Target, a putative bacterial RNase H-like HicB family nuclease: MREWEIQIYWSEEDKLYIADIPELKGFFADGKTRTEAIHNAEIVLAEWLEVAREEGIPIPKVKK

Starting nanobody, numbered sequentially along the chain: QWQLVESGGGLVQAGGSLRLSCTASGFDVSINPTGWYRQTAGNEREWVAFIYSTGELFYADSVEGRFTISRDNAKNTVYLQMNSLKPEDTAVYYCAALAVNRETQRARLYWGQGTPVTVSS

Every structure and binding outcome here comes from computation, not experiment.

Status of T54N: predicted affinity is about the same as for the starting design. The mutation exchanges one small polar CDR2 side chain for another. Neither version docks convincingly, so there are no contacts to compare, and the starting design remains the current lead.

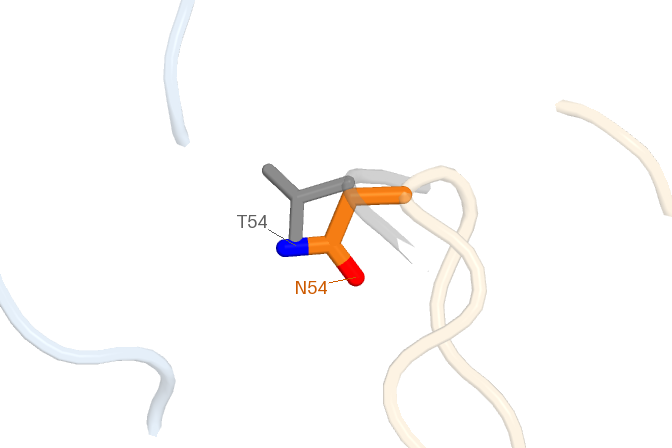
Close-up of T54N, with the old side chain gray and the new one orange; target residues, blue in these views, are too distant to appear here. In every panel, a dashed line is a polar contact in that particular model; the text goes by what most predictions agree on, which may be fewer bonds.

Note on S53Y: it leaves predicted affinity essentially as is. A large aromatic ring replaces a small CDR2 serine, yet the binder still has no reliable placement on the target. The mutation is dropped.

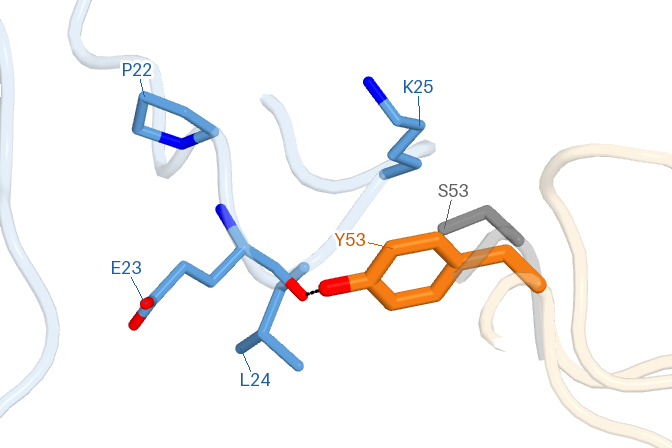
S53Y beside target Pro22, Glu23, Leu24 and Lys25.

With F50N+L98I included, the binder is predicted to underperform the current lead. CDR2 trades an aromatic ring for an amide, and CDR3 takes a differently branched aliphatic side chain. The binding mode is uncertain before and after, so contacts cannot explain the decline. Neither mutation is kept.

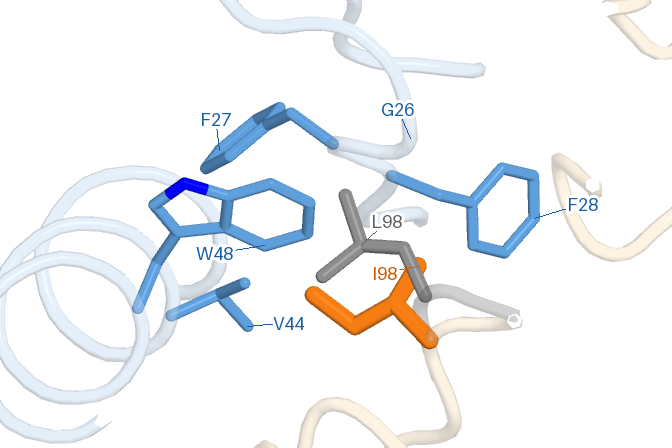
L98I near target Gly26, Phe27, Phe28, Val44 and Trp48, with the old binder laid onto the new pose.

Status of N32T+G55D+V100I: predicted affinity improves over the current lead. The binder now has a well-defined pose, with Ile100 in CDR3 against target Phe27, Val44 and Trp48. Binder Thr32 in CDR1 and Asp55 in CDR2 make no consistent contact. Isoleucine's extra carbon may fill that hydrophobic patch better, although this variant does not isolate it. All three mutations carry forward.

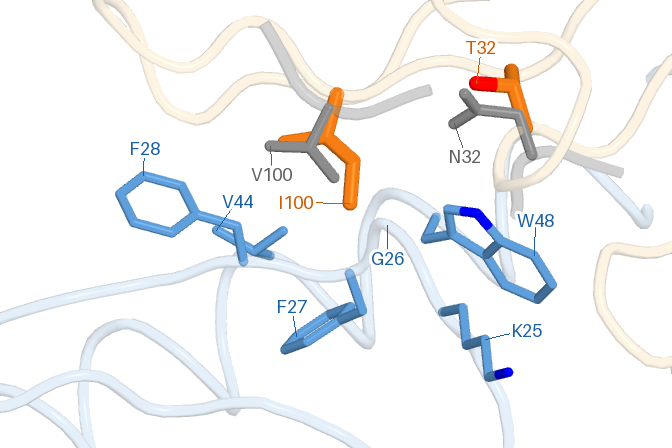
V100I and N32T with target Lys25, Gly26, Phe27, Phe28, Val44 and Trp48.

Note on Y52F+R102V+Q105V: it greatly weakens predicted affinity. In the current lead, Tyr52 in CDR2 hydrogen-bonds to the backbone of target Pro58. In CDR3, Arg102 forms a salt bridge with target Asp14, and Gln105 hydrogen-bonds to target Asp30. The variant removes all these polar groups, which may be why it no longer docks reliably. It is set aside.

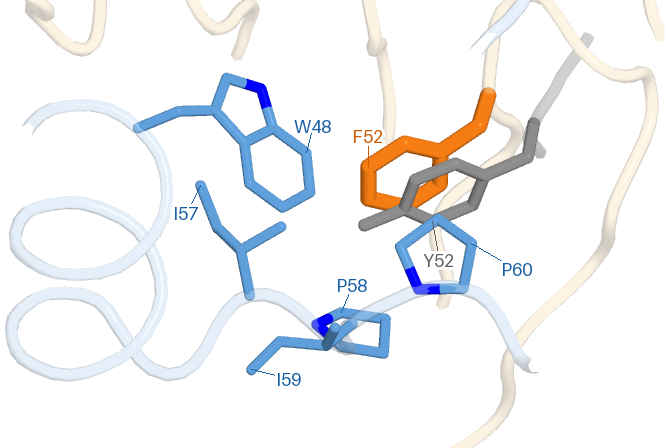
Y52F among target Trp48, Ile57, Pro58, Ile59 and Pro60.

With L98I+I100Y included, the binder is expected to fall far behind the current lead. Binder Leu98 normally rests on target Trp48 and Val51, and binder Ile100 on target Phe27, Val44 and Trp48. The variant has no dependable pose, suggesting that this surface accepts the altered branching, the bulky tyrosine or both poorly. The current lead stands.

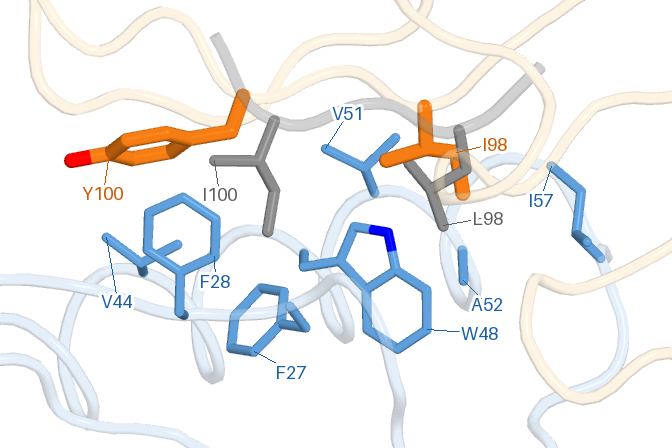
L98I+I100Y with target Phe27, Phe28, Val44, Trp48, Val51, Ala52 and Ile57.

Status of N101T+A107V: computed affinity rises above that of the current lead. In CDR3, Val107 keeps alanine's backbone hydrogen bond to target Glu47 and its packing against Glu47 and Trp48, and also reaches target Val51. Binder Thr101, like the asparagine before it, has no stable contact. Elsewhere, binder Leu98 gains contact with target Ile57 while binder Tyr37 loses it. Added nonpolar coverage is a plausible reason, but the mutations are tested together. Both are kept.

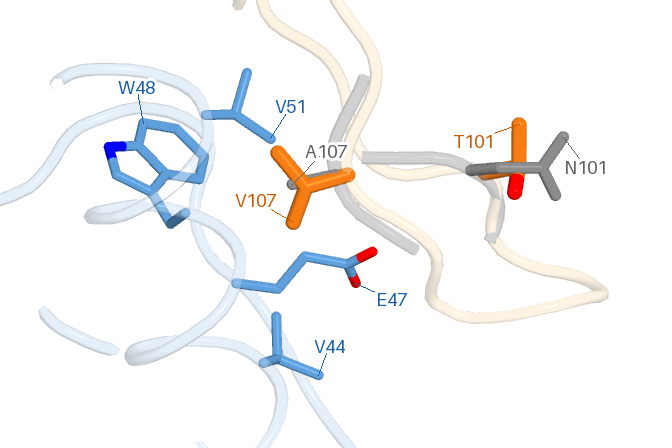
A107V and N101T with target Val44, Glu47, Trp48 and Val51.

Note on P33V+T54N+Q105L: it weakens modelled affinity. Binder Leu105 gives up glutamine's hydrogen bonds to target Asp30 and lies against target Phe28 and Val44. In CDR1, Val33 keeps proline's contact with target Trp48 but not with Lys25, while binder Asn54 only grazes target Pro22 and Glu23. This variant alone cannot assign the loss, and it is not adopted.

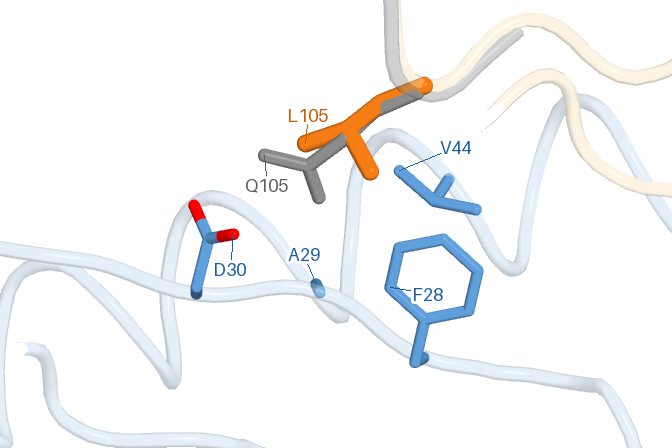
Q105L beside target Phe28, Ala29, Asp30 and Val44.

With P33V+Q105L included, the binder is predicted to outbind the current lead by a wide margin. Binder Leu105 covers target Phe28, Ala29 and Asn40 in place of glutamine's bonds to Asp30. Binder Val33 makes only glancing contact, but its CDR1 neighbours engage: Ser30 hydrogen-bonds to the backbone of target Gly26, and Thr32 meets target Leu24 and Gly26. This variant differs from the previous one only by lacking T54N, so that mutation, neutral in the starting design, is costly here. P33V+Q105L carries forward.

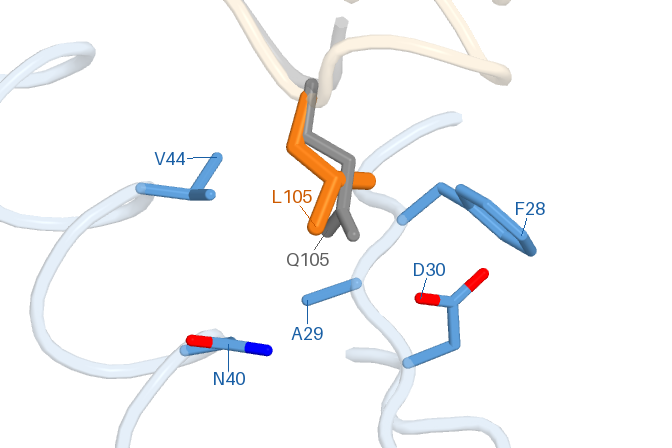
Q105L beside target Phe28, Ala29, Asp30, Asn40 and Val44.

Status of T32D+F50H+Y52E: predicted affinity drops sharply versus the current lead. Binder Thr32 normally hydrogen-bonds to target Trp48, binder Phe50 covers target Ile57 and Pro58, and binder Tyr52 lies against target Leu24, Trp48 and Pro60. Burying carboxylates and a polar histidine on this largely nonpolar surface is probably expensive. No convincing pose remains, and the variant is discarded.

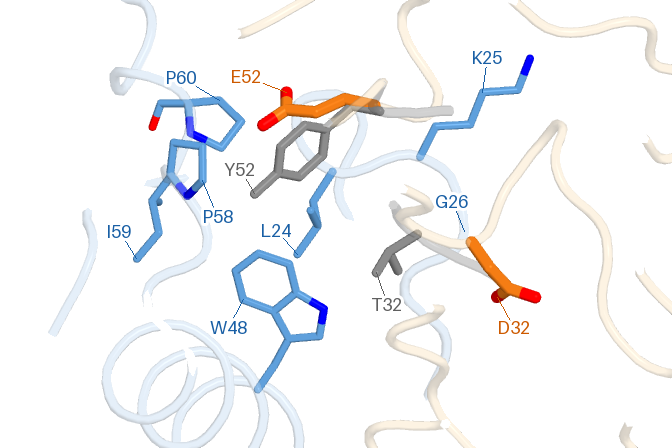
Y52E and T32D laid onto the earlier design's pose, near target Leu24 to Gly26, Trp48 and Pro58 to Pro60.

Note on T32N+I100V+L105Q: it strongly reduces computed affinity. All three positions revert to their starting residues. Binder Asn32 lacks threonine's hydrogen bond to target Trp48, and binder Val100 loses the packing against target Phe27 and Val44; both merely brush the surface. Binder Gln105 regains its bonds to target Asp30, which apparently cannot compensate. The reversions are not kept.

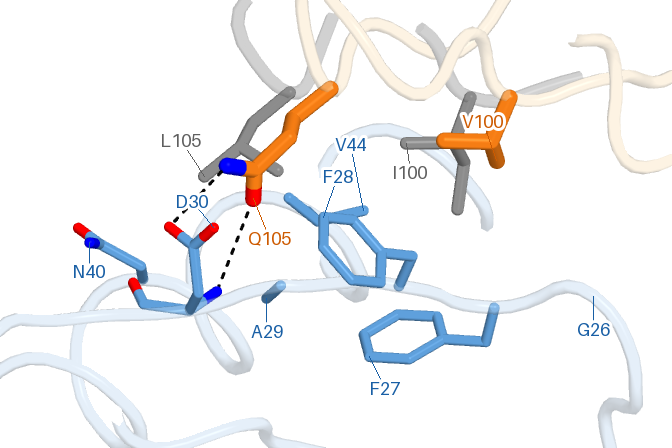
L105Q and I100V with target Gly26 to Asp30, Asn40 and Val44.

With F58V included, the binder is predicted to trail the current lead by a long way. Phe58 in CDR2 spans target Pro58 and Pro60, whereas valine reaches only Pro58. Contacts also shift in CDR1, where Ser30 and Thr32 let go of target Gly26. Aromatic rings pack well against prolines, and this single mutation suggests that spanning both matters. Binder Phe58 stays.

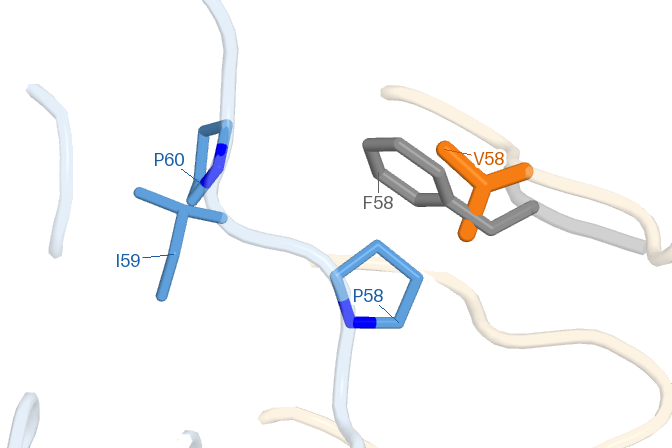
F58V against target Pro58, Ile59 and Pro60.

Status of D28T: modelled affinity improves over the current lead. This CDR1 position makes no lasting target contact as either aspartate or threonine, so contacts do not explain the gain. Removing a negative charge might help against an acidic target, or the loop's preferred shape might change, but both ideas are conjecture. D28T joins the current lead.

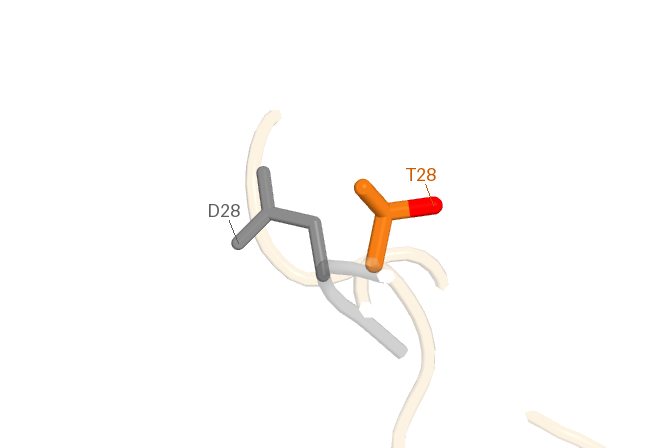
D28T, with no target residue close enough to be drawn.

Note on F50I+F58R: it greatly lowers predicted affinity. Binder Ile50 still touches target Ile57 and Pro58, as phenylalanine does. Binder Arg58 keeps target Pro58 but misses Pro60, and binder Tyr52 loses its packing against target Leu24 and Trp48. The missing proline contact echoes F58V, though the smaller residue at position 50 may contribute. Neither mutation is retained.

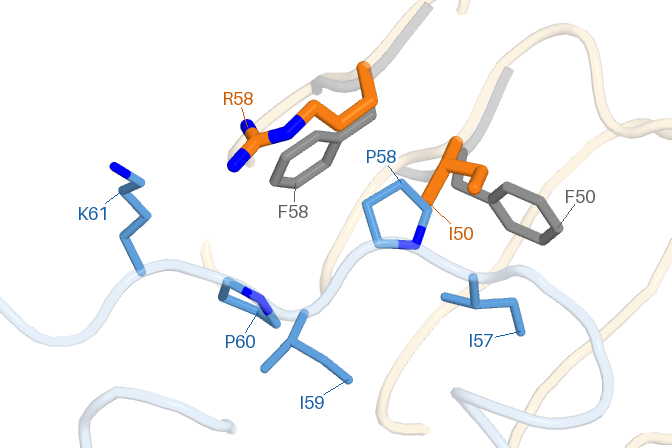
F58R and F50I along target Ile57 to Lys61.

With T28D+T101N+E103R included, the binder is expected to bind far more weakly than the current lead. The variant undoes two accepted mutations and reverses a CDR3 charge. None of these positions holds a steady contact before or after, so the effect is presumably indirect. Among other shifts, binder Thr32 leaves target Leu24 and Gly26, and binder Phe50 leaves target Pro58. The current lead is unchanged.

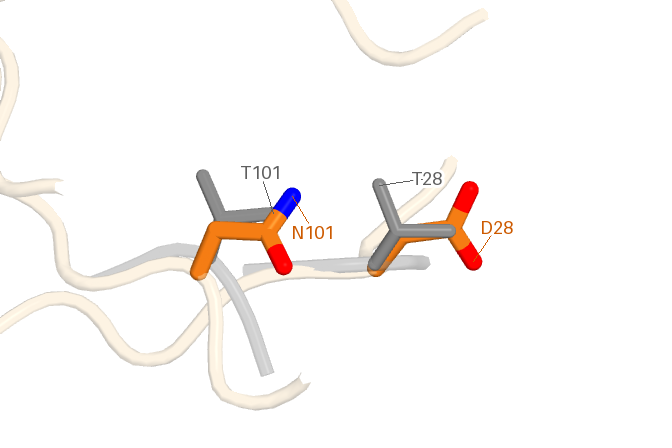
T28D and T101N, with no target residue near enough to appear.

Status of T32W+F58V+V107K: predicted affinity falls steeply versus the current lead, and the pose becomes uncertain. Tryptophan may be too large for the space that binder Thr32 occupies by target Leu24, Gly26 and Trp48. Lysine brings a charge where binder Val107 meets target Trp48 and Val51, albeit near Glu47. Since F58V is already damaging alone, the cost of the other two is unknown. All are dropped.

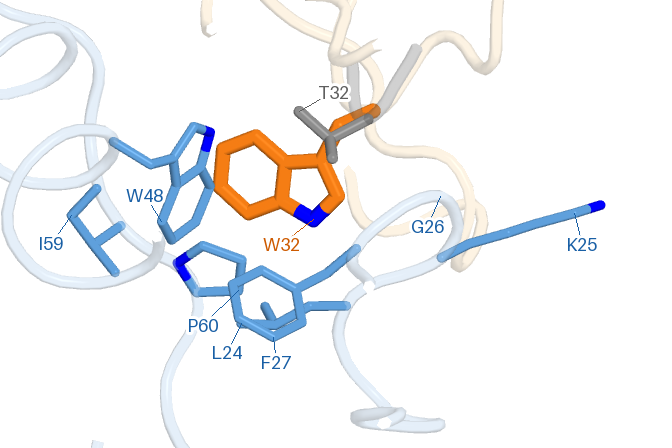
T32W among target Leu24 to Phe27, Trp48, Ile59 and Pro60.

Note on V33Y+F58M: it severely weakens computed affinity. Binder Tyr33 engages more than valine does, lying against target Trp48, Ile57 and Pro60 and hydrogen-bonding to the Pro58 backbone. However, binder Met58 misses target Pro60, binder Tyr52 loses target Trp48, and binder Thr54 loses target Lys25. The new tyrosine may crowd its neighbours, or may simply fail to offset the lost ring at position 58. The variant is not adopted.

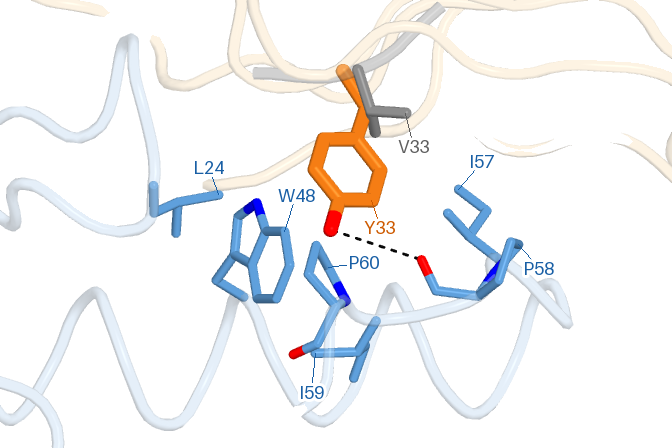
V33Y with target Leu24, Trp48 and Ile57 to Pro60.

With F50Y+L98Y+R106Y included, the binder is predicted to fall well short of the current lead. Binder Leu98 normally nestles among target Trp48, Val51, Ala52 and Ile57, where tyrosine probably does not fit. The variant also removes the salt bridge from Arg106 in CDR3 to target Glu47 and adds a hydroxyl to the ring facing target Ile57 and Pro58. It cannot be placed reliably and is discarded.

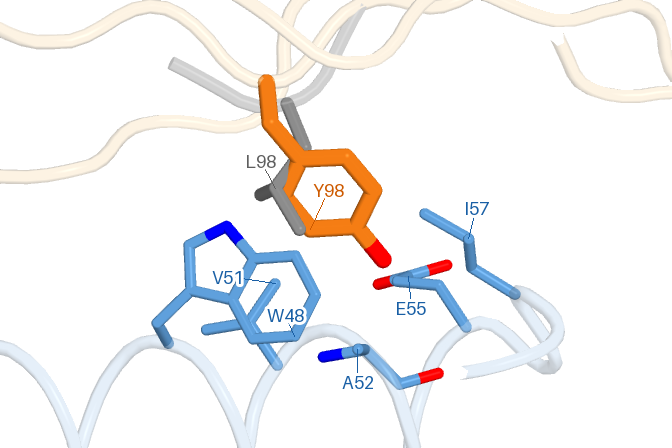
L98Y laid onto the earlier design's pose, among target Trp48, Val51, Ala52, Glu55 and Ile57.

Status of T32D+T54E+R102Y: modelled affinity is far below that of the current lead, with no dependable pose. In the lead, Thr32 sits against target Leu24, Gly26 and Trp48, binder Thr54 against target Lys25, and binder Arg102 against target Phe28. Both variants containing T32D lose their pose, consistent with a penalty for burying charge there, although neither isolates it. None of these mutations is kept.

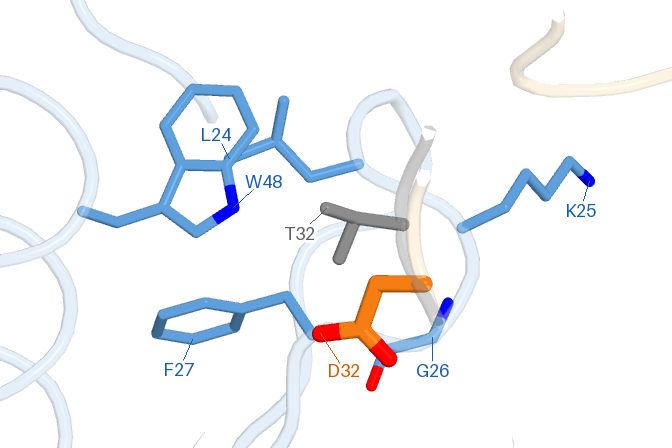
T32D near target Leu24, Lys25, Gly26, Phe27 and Trp48.

The best design overall carries D28T+N32T+P33V+G55D+V100I+N101T+Q105L+A107V. It has a confidently modelled interface and is predicted to bind far better than the starting nanobody.

Final sequence: QWQLVESGGGLVQAGGSLRLSCTASGFTVSITVTGWYRQTAGNEREWVAFIYSTDELFYADSVEGRFTISRDNAKNTVYLQMNSLKPEDTAVYYCAALAITRETLRVRLYWGQGTPVTVSS

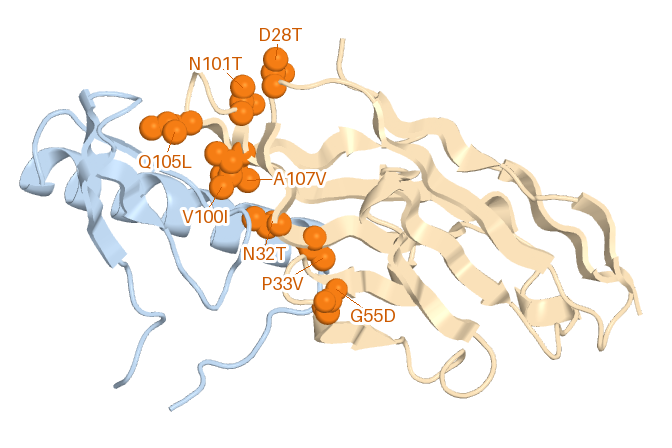
The whole final complex, with the target pale blue, the binder pale orange and the side chains that differ from the start as orange spheres.

For this target, the predictions favor aliphatic CDR3 side chains on the hydrophobic helix face formed by target Val44, Trp48 and Val51. Binder Leu98, Ile100 and Val107 cover that face, and Leu105 extends the packing to target Phe28, Ala29 and Asn40. Target Glu47 takes a salt bridge from binder Arg106 and a hydrogen bond from the backbone of binder Val107.

Along the target loop from Ile57 to Pro60, they favor CDR2 aromatics: Phe50, Tyr52 with its hydrogen bond to the target backbone, and Phe58 across both target prolines. Of these, Phe58 has the most direct support, from a single mutation. In CDR1, they favor a small, uncharged Thr32 that fits by target Leu24 and Gly26 and hydrogen-bonds to target Trp48. Threonine is also preferred over aspartate at binder position 28 and, once the pose is established, over asparagine at 54.

The predictions disfavor losing the ring at binder position 58. On the weaker evidence of combined mutations, they also disfavor charge or bulk at 32, tyrosine at 98 or 100, and small polar or charged replacements at 50 and 52. Extra contacts at one position do not guarantee better predicted binding, and residues that make no steady contact can still change it.